# A nanobody against the helical face of a Dabb protein

An aspartate on one helix of this bacterial Dabb family protein sits in a cradle of hydrogen bonds from the nanobody's CDR2. Beside it runs an alanine-rich surface, flanked by a strand and a tryptophan-bearing helix. Every structure and every verdict on binding here comes from computation rather than experiment.

Target sequence: MFVHIFAFKWNDGATAAHIAAAKAAVVAFKDTCPGLVDVFIGENVSANSPGYTTSAAMLFTDRAAYDAYVVHPDHQALLGWLVPLIDPLEIDFEA

Starting nanobody: QVKLEESGGGLVQAGRSLRLSCAASEHTFSSYAMGWFRQAPGKERESVAVISRSGSATSYADSVKGRFTISRDNAKKTLYLQMNSLKPEDTAVYYCAAFEAFAPEPSSWGQGTQVTVSS

Here is the predicted structure of the unmutated complex.
């Protein structure tokens, strides 16, 4: 199992619609990415990660499935608009 | 553009349940990720729940987790929101929205349906 965890700080240009669109995109990968076992995305409720208001976990069968996701055209389409709106934090590990 | 129409809103007592429906008019309904949003008086519109094109993955706002369930029937071109254990703070106009694949904002919105939860 390869575990990909991320969280976003949203900059001043982000709207509620952008946040919802990011959540919709992340859940949509369940339909388009082979080897994505499960996906979770929601509000970060931790007091110990100030500003990272959206958080997610994506569970891949292996590293190769994660690598395919990284280069997937749908992932690139998401990043094209998302990256300018966020400061991301990523945590990745083999489980 | 997909055309969306919500129904099922109304006045309901706290602790009871309500089911919203969102009917789509286009054959391409199954190509959209979908969401429910709500807007209470004097507040900004907020996301309630989103669902993938197949229905295989969902995400919920913390305020509704465990109480609300988003679902879809692609054959009927219909999106649903089951709202259990309703609270007065759930009072809002509820909107369905459609997301074109990986787009930065919903491409289509319904007109909304009022949900009022009385204590």
């Amino acid at each position: 199992m390869f575990v990909h965890i991320f969280a976003f700080k949203w900059n001043d240009g982000a709207t509620a619609a952008h946040i919802a669109a990011a959540k919709a995109a992340v859940v949509a990968f369940k339909d388009t990415c082979p080897g994505l076992v499960d996906v979770f995305i929601g509000e970060n409720v931790s007091a110990n990660s100030p500003g990272y208001t959206t958080s997610a976990a994506m569970l891949f069968t292996d590293r190769a499935a994660y690598d395919a996701y990284v280069v997937h055209p749908d992932h690139q389409a998401l990043l094209g608009w998302l990256v300018p709106l966020i400061d991301p934090l990523e945590i990745d590990f083999e489980a | 553009q997909v055309k969306l129409e919500e129904s099922g809103g109304g006045l309901v007592q706290a602790g009871r349940s309500l089911r919203l429906s969102c009917a789509a008019s286009e054959h391409t309904f199954s190509s959209y990720a979908m969401g429910w949003f709500r807007q209470a008086p004097g507040k900004e519109r907020e996301s309630v729940a989103v669902i993938s094109r197949s229905g295989s993955a969902t995400s919920y706002a913390d305020s509704v987790k465990g109480r609300f369930t988003i679902s879809r029937d692609n054959a009927k071109k219909t999106l649903y929101l089951q709202m259990n254990s309703l609270k007065p703070e759930d009072t809002a106009v509820y909107y369905c929205a459609a997301f074109e694949a990986f787009a930065p904002e919903p491409s289509s919105w319904g007109q909304g349906t009022q949900v009022t939860v009385s204590s």

Numbering is sequential along each chain, with no antibody scheme, and the aspartate is target D31. Each step edits the reference, the best design so far.

## CDR1 and the alanine-rich helix

The first step is A33I, at a CDR1 alanine that only grazes target A24. The design ranks better and becomes the reference. Isoleucine rests against target A24 and A28, and binder V50 gains contact with target V27. The larger side chain probably fills space that the short target alanines leave open.

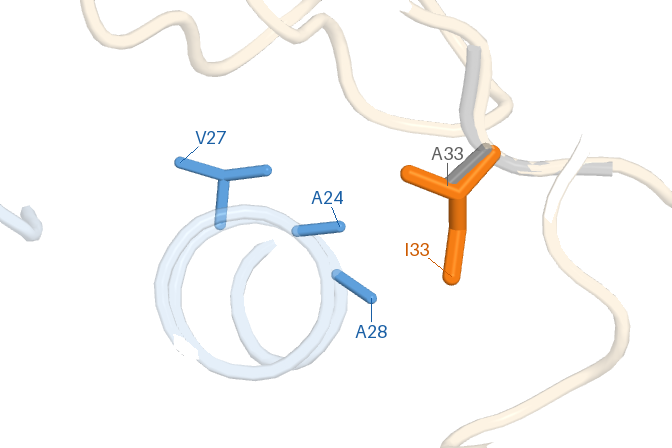
A33I beside target A24, V27 and A28, with the old side chain gray, the new one orange and target residues blue. Throughout, dashed lines are the polar contacts of just the one model drawn; the description keeps to bonds found in a majority of the models.

## CDR2, the strand and the base of CDR3

S52L replaces a serine that touches target V27 and hydrogen-bonds to D31. The modelled interaction gets far weaker, and the edit is dropped. No reliable pose emerges, but leucine lacks the hydroxyl and may be too large for the spot.

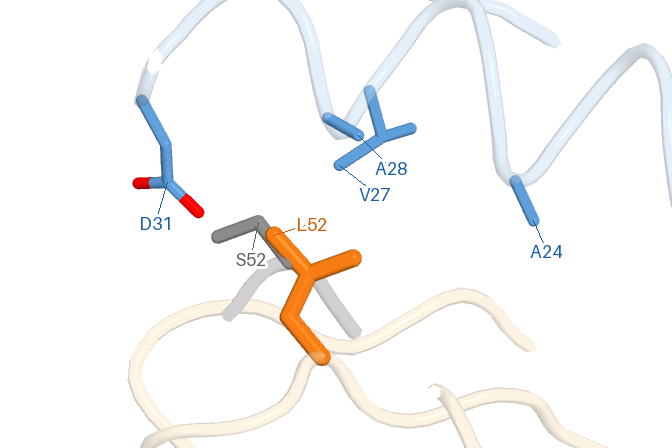
S52L near target A24, V27, A28 and D31.

S59T+F99L changes a serine that lies against target I41 and hydrogen-bonds to its backbone, plus a phenylalanine covering target A20, A21 and A24. The pair ranks far worse and is set aside. Its placement is uncertain, and either threonine's branch or the loss of the flat ring could be responsible.

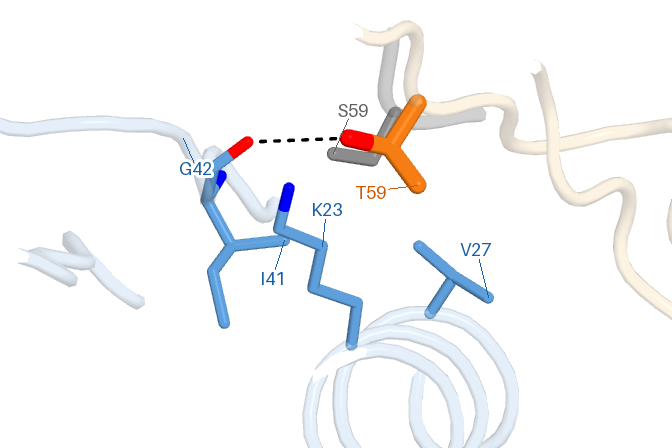
S59T near target K23, V27, I41 and G42.

S59N alters that same partner of target I41 alone. It ranks worse, so serine stays. Asparagine keeps the backbone hydrogen bond and touches target K23 and I41, but binder S47, V50 and S52 lose their respective contacts with target A20, K23 and V27. The longer side chain may nudge the nanobody off the helix.

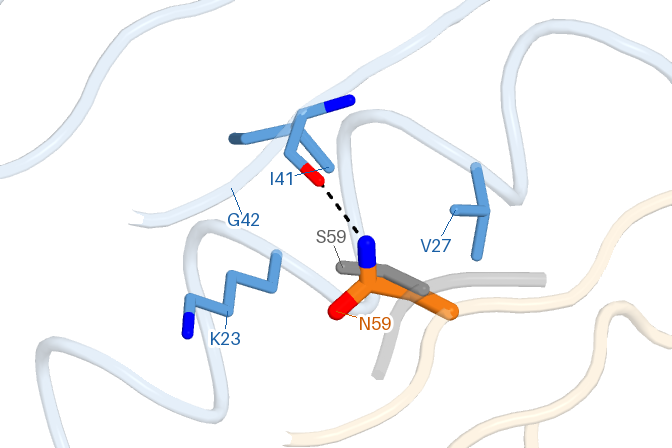
S59N near target K23, V27, I41 and G42.

S52P+F99Y edits the serine beside target V27 and D31 and the ring over target A20, A21 and A24. This design ranks far worse, leaving the reference unchanged. With no dependable pose, I can only suggest that proline disturbs CDR2 or that tyrosine's hydroxyl suits the nonpolar patch poorly.

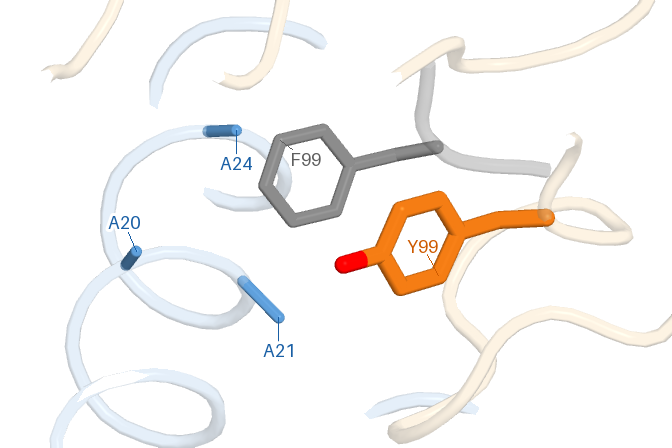
F99Y over target A20, A21 and A24.

## CDR3 between the helices, and the CDR2 serines

A101I enlarges a CDR3 residue that has no consistent contact with the target. The modelled interaction gets stronger, and the edit is carried forward. Isoleucine reaches target A25, F29 and D74, while binder F102 gives up target A25 and A28, and binder S47 loses target A20. Position 101 seems well placed to fill the groove between the helices.

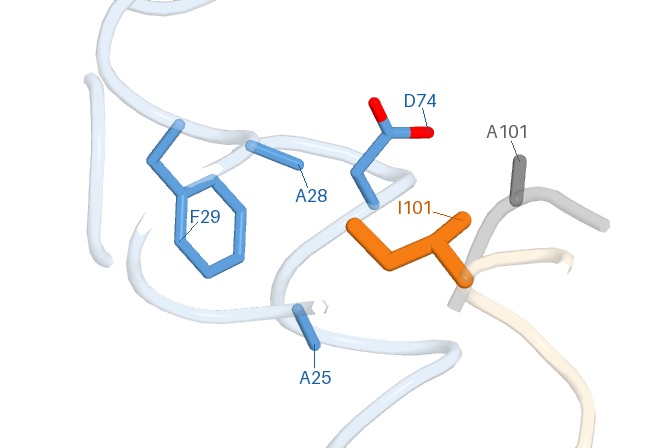
A101I among target A25, A28, F29 and D74.

S59L swaps the serine bonded to the backbone of target I41 for leucine. The result ranks far worse and is discarded. The complex cannot be placed with confidence. Leucine's side chain cannot make that bond, and since asparagine keeps it yet still loses ground, size probably matters too.

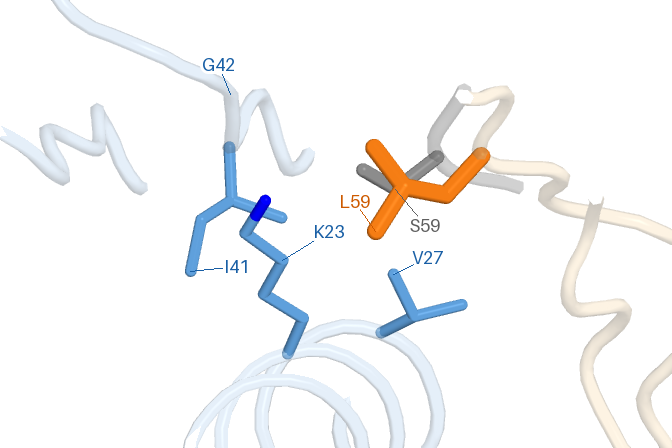
S59L near target K23, V27, I41 and G42.

A103L changes a CDR3 alanine that brushes target A21 and W81. It ranks far better and joins the reference. Leucine itself still only brushes those residues, but the backbone of binder I101 gains a hydrogen bond to target W81. Leucine may favor a useful loop shape, though its own contacts do not explain so large a gain.

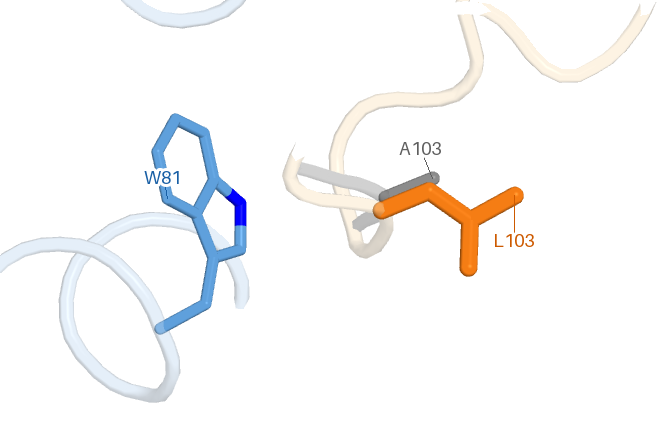
A103L beside target W81.

S52K puts lysine in place of a serine that, in this reference, leans on target V27. The modelled interaction becomes far weaker, and serine is retained. There is no trustworthy pose. A positive charge might seem a match for target D31, but the long side chain probably has no room.

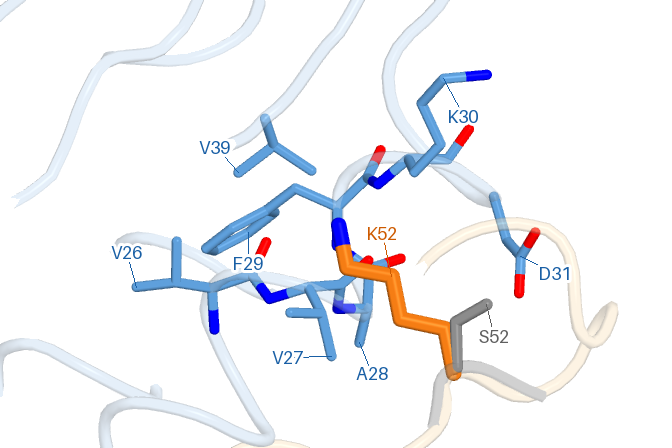
S52K laid onto the earlier design's pose, near target V27, A28, K30 and D31.

## The loop tips and the target tryptophan

R53F+F102A replaces an arginine whose backbone hydrogen-bonds to target D31 and a phenylalanine that now only skims target A77 and W81. Together they rank better, and both are kept. Binder F53 preserves the backbone bond and lies against target A28, D31 and T32, while binder S52 regains its bond to D31. In CDR3, I101 trades target F29 for L78, and the backbone of binder L103 bonds to target W81. New aromatic packing and a less crowded CDR3 are both plausible reasons, and this step cannot separate them.

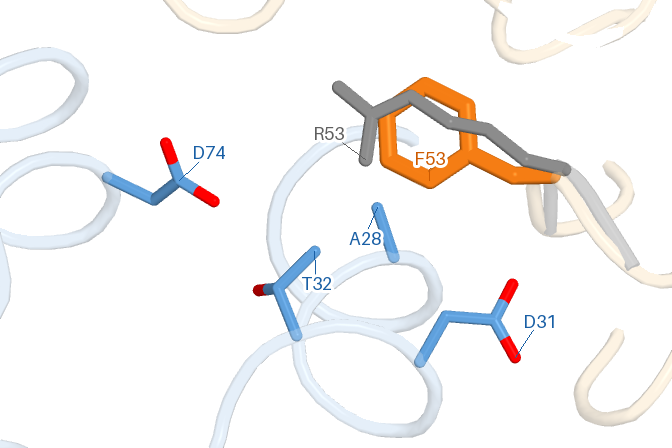
R53F near target A28, D31, T32 and D74.

A102S adds a hydroxyl to the alanine at the fringe of target A77 and W81. The ranking is essentially unchanged, so the reference keeps alanine. Serine makes the same glancing contacts, suggesting that little depends on which small residue sits here.

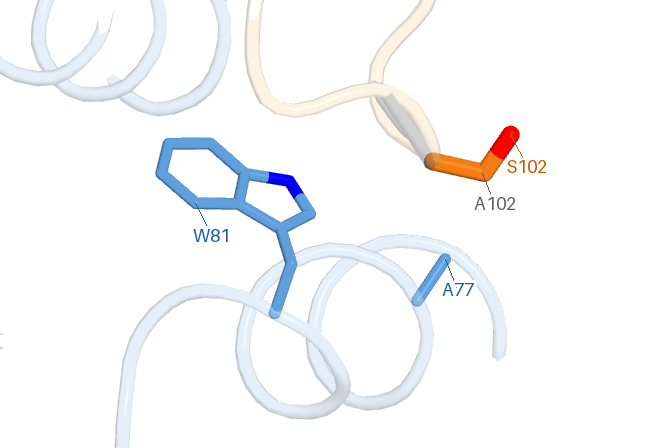
A102S beside target A77 and W81.

P104A replaces the CDR3 proline resting on target W81. The design ranks far worse and is not taken forward. Alanine still touches W81, so the contacts offer no explanation. Proline's restricted backbone may be what holds the loop in shape.

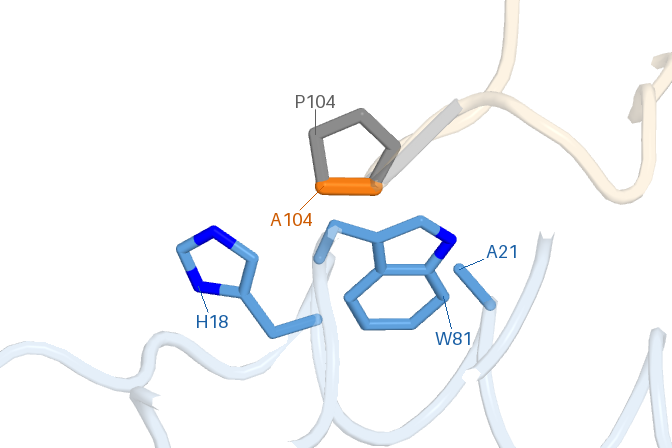
P104A near target H18, A21 and W81.

## The alanine patch and the groove

F99W enlarges the ring lying across target A20, A21 and A24. The modelled interaction gets much weaker, and phenylalanine stays. Tryptophan covers the same alanines, but binder I101 loses target A25 and L78 and its backbone bond to W81. It picks up target F29 instead, and binder A102 settles on target A77 and L78. The bigger ring appears to push CDR3 into a poorer arrangement.

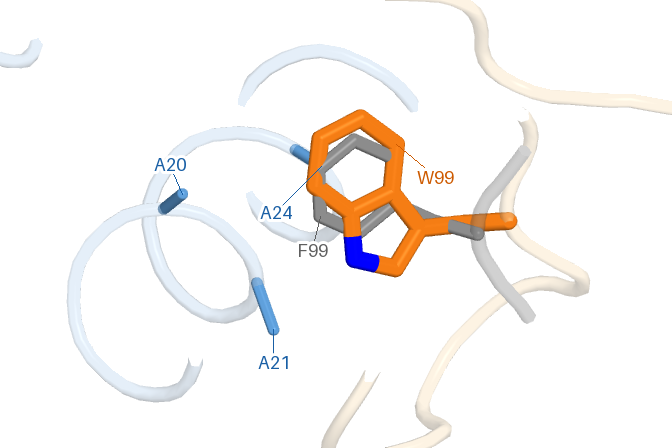
F99W over target A20, A21 and A24.

F99Y+I101W alters that same ring and the isoleucine that contacts target A25, D74 and L78 and bonds through its backbone to W81. The pair ranks far worse, and neither edit is kept. No convincing pose is found. Tryptophan may overfill the groove, but tyrosine, never tried alone, could equally be the cause.

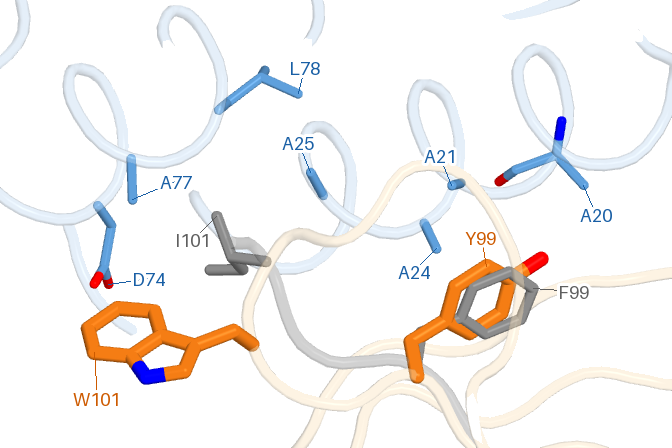
F99Y+I101W laid onto the earlier design's pose, near target A20, A21, A24, A25, D74 and L78.

## The CDR2 turn around the aspartate

A57I changes an alanine sitting against target V27 and K30. It ranks far worse, and the reference stands. Isoleucine touches the same residues, so the contacts leave the drop unexplained. A branched side chain may strain this turn.

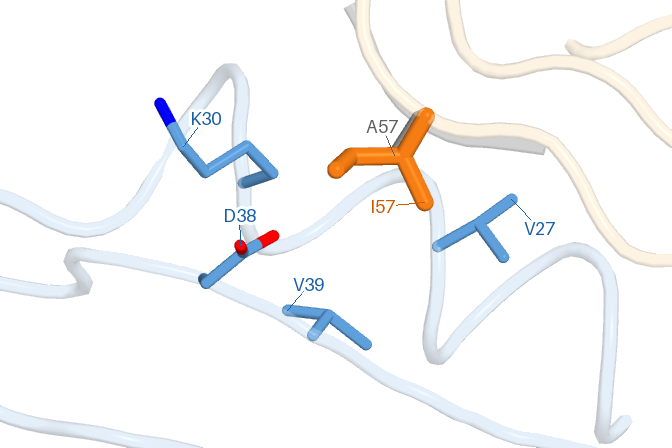
A57I near target V27, K30, D38 and V39.

G55K adds a side chain where glycine makes only faint contact with target D31. A far weaker modelled interaction follows, so glycine remains. Lysine engages D31 no more closely. The cause is not evident from the contacts, though the turn may need backbone angles that glycine adopts most easily.

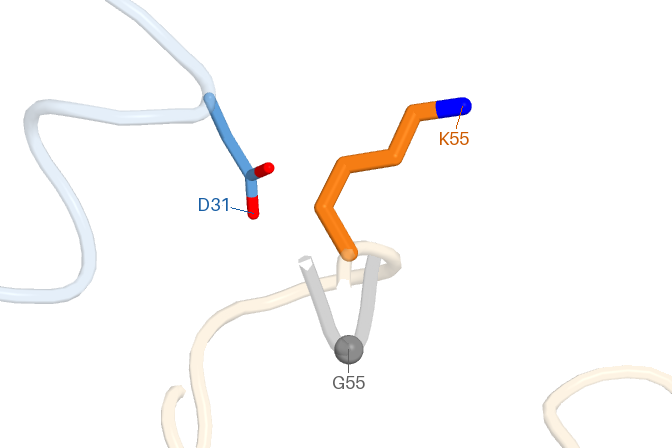
G55K beside target D31.

S52T adds a methyl group to the serine that touches target V27 and hydrogen-bonds to D31. This ranks far worse and is dropped. Threonine keeps both interactions and adds target A28, but binder V50 loses target K23, binder A57 loses target V27, and binder S59 loses its bond to target I41. Even this little extra bulk seems to lever the rest of CDR2 away.

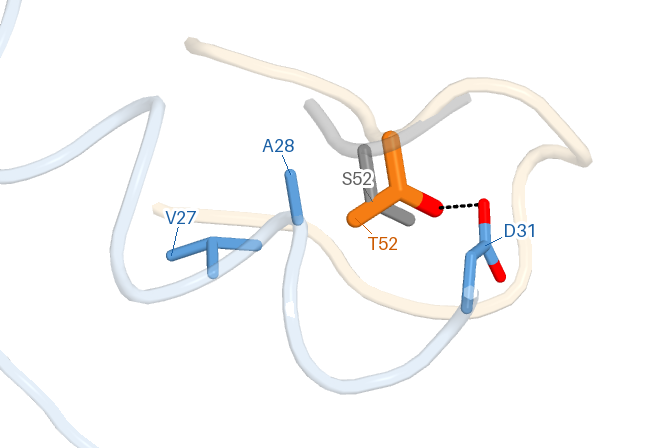
S52T near target V27, A28 and D31.

## The interface as a whole

The best design carries A33I+R53F+A101I+F102A+A103L. It ranks far better than the start, and its interface is predicted with confidence.

Final nanobody: QVKLEESGGGLVQAGRSLRLSCAASEHTFSSYIMGWFRQAPGKERESVAVISFSGSATSYADSVKGRFTISRDNAKKTLYLQMNSLKPEDTAVYYCAAFEIALPEPSSWGQGTQVTVSS

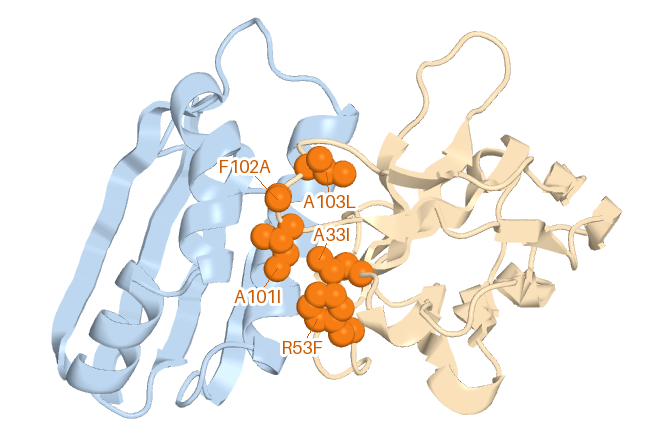
The final complex, with the target pale blue, the binder pale orange and side chains that differ from the start as orange spheres.

The predictions favor nonpolar side chains of the right size along the target's helices: binder I33 over target A24 and A28, binder F99 on the alanine patch, and binder I101 in the groove. Near target W81 they favor binder L103 and P104, probably for a loop shape that presents the CDR3 backbone for hydrogen bonding. Binder F53 and A102 are favored as a pair, and serine does about as well at 102.

Elsewhere in CDR2, the predictions favor small residues: S52, alongside the unedited S54 and S56, to hydrogen-bond to target D31, binder S59 to meet the backbone of target I41, and binder G55 and A57 in the turn. They argue against added bulk at binder positions 52, 55, 57, 59 and 99, and against trading away proline 104. An edit can keep all its own contacts and still weaken the modelled interaction, so check what its neighbors lose.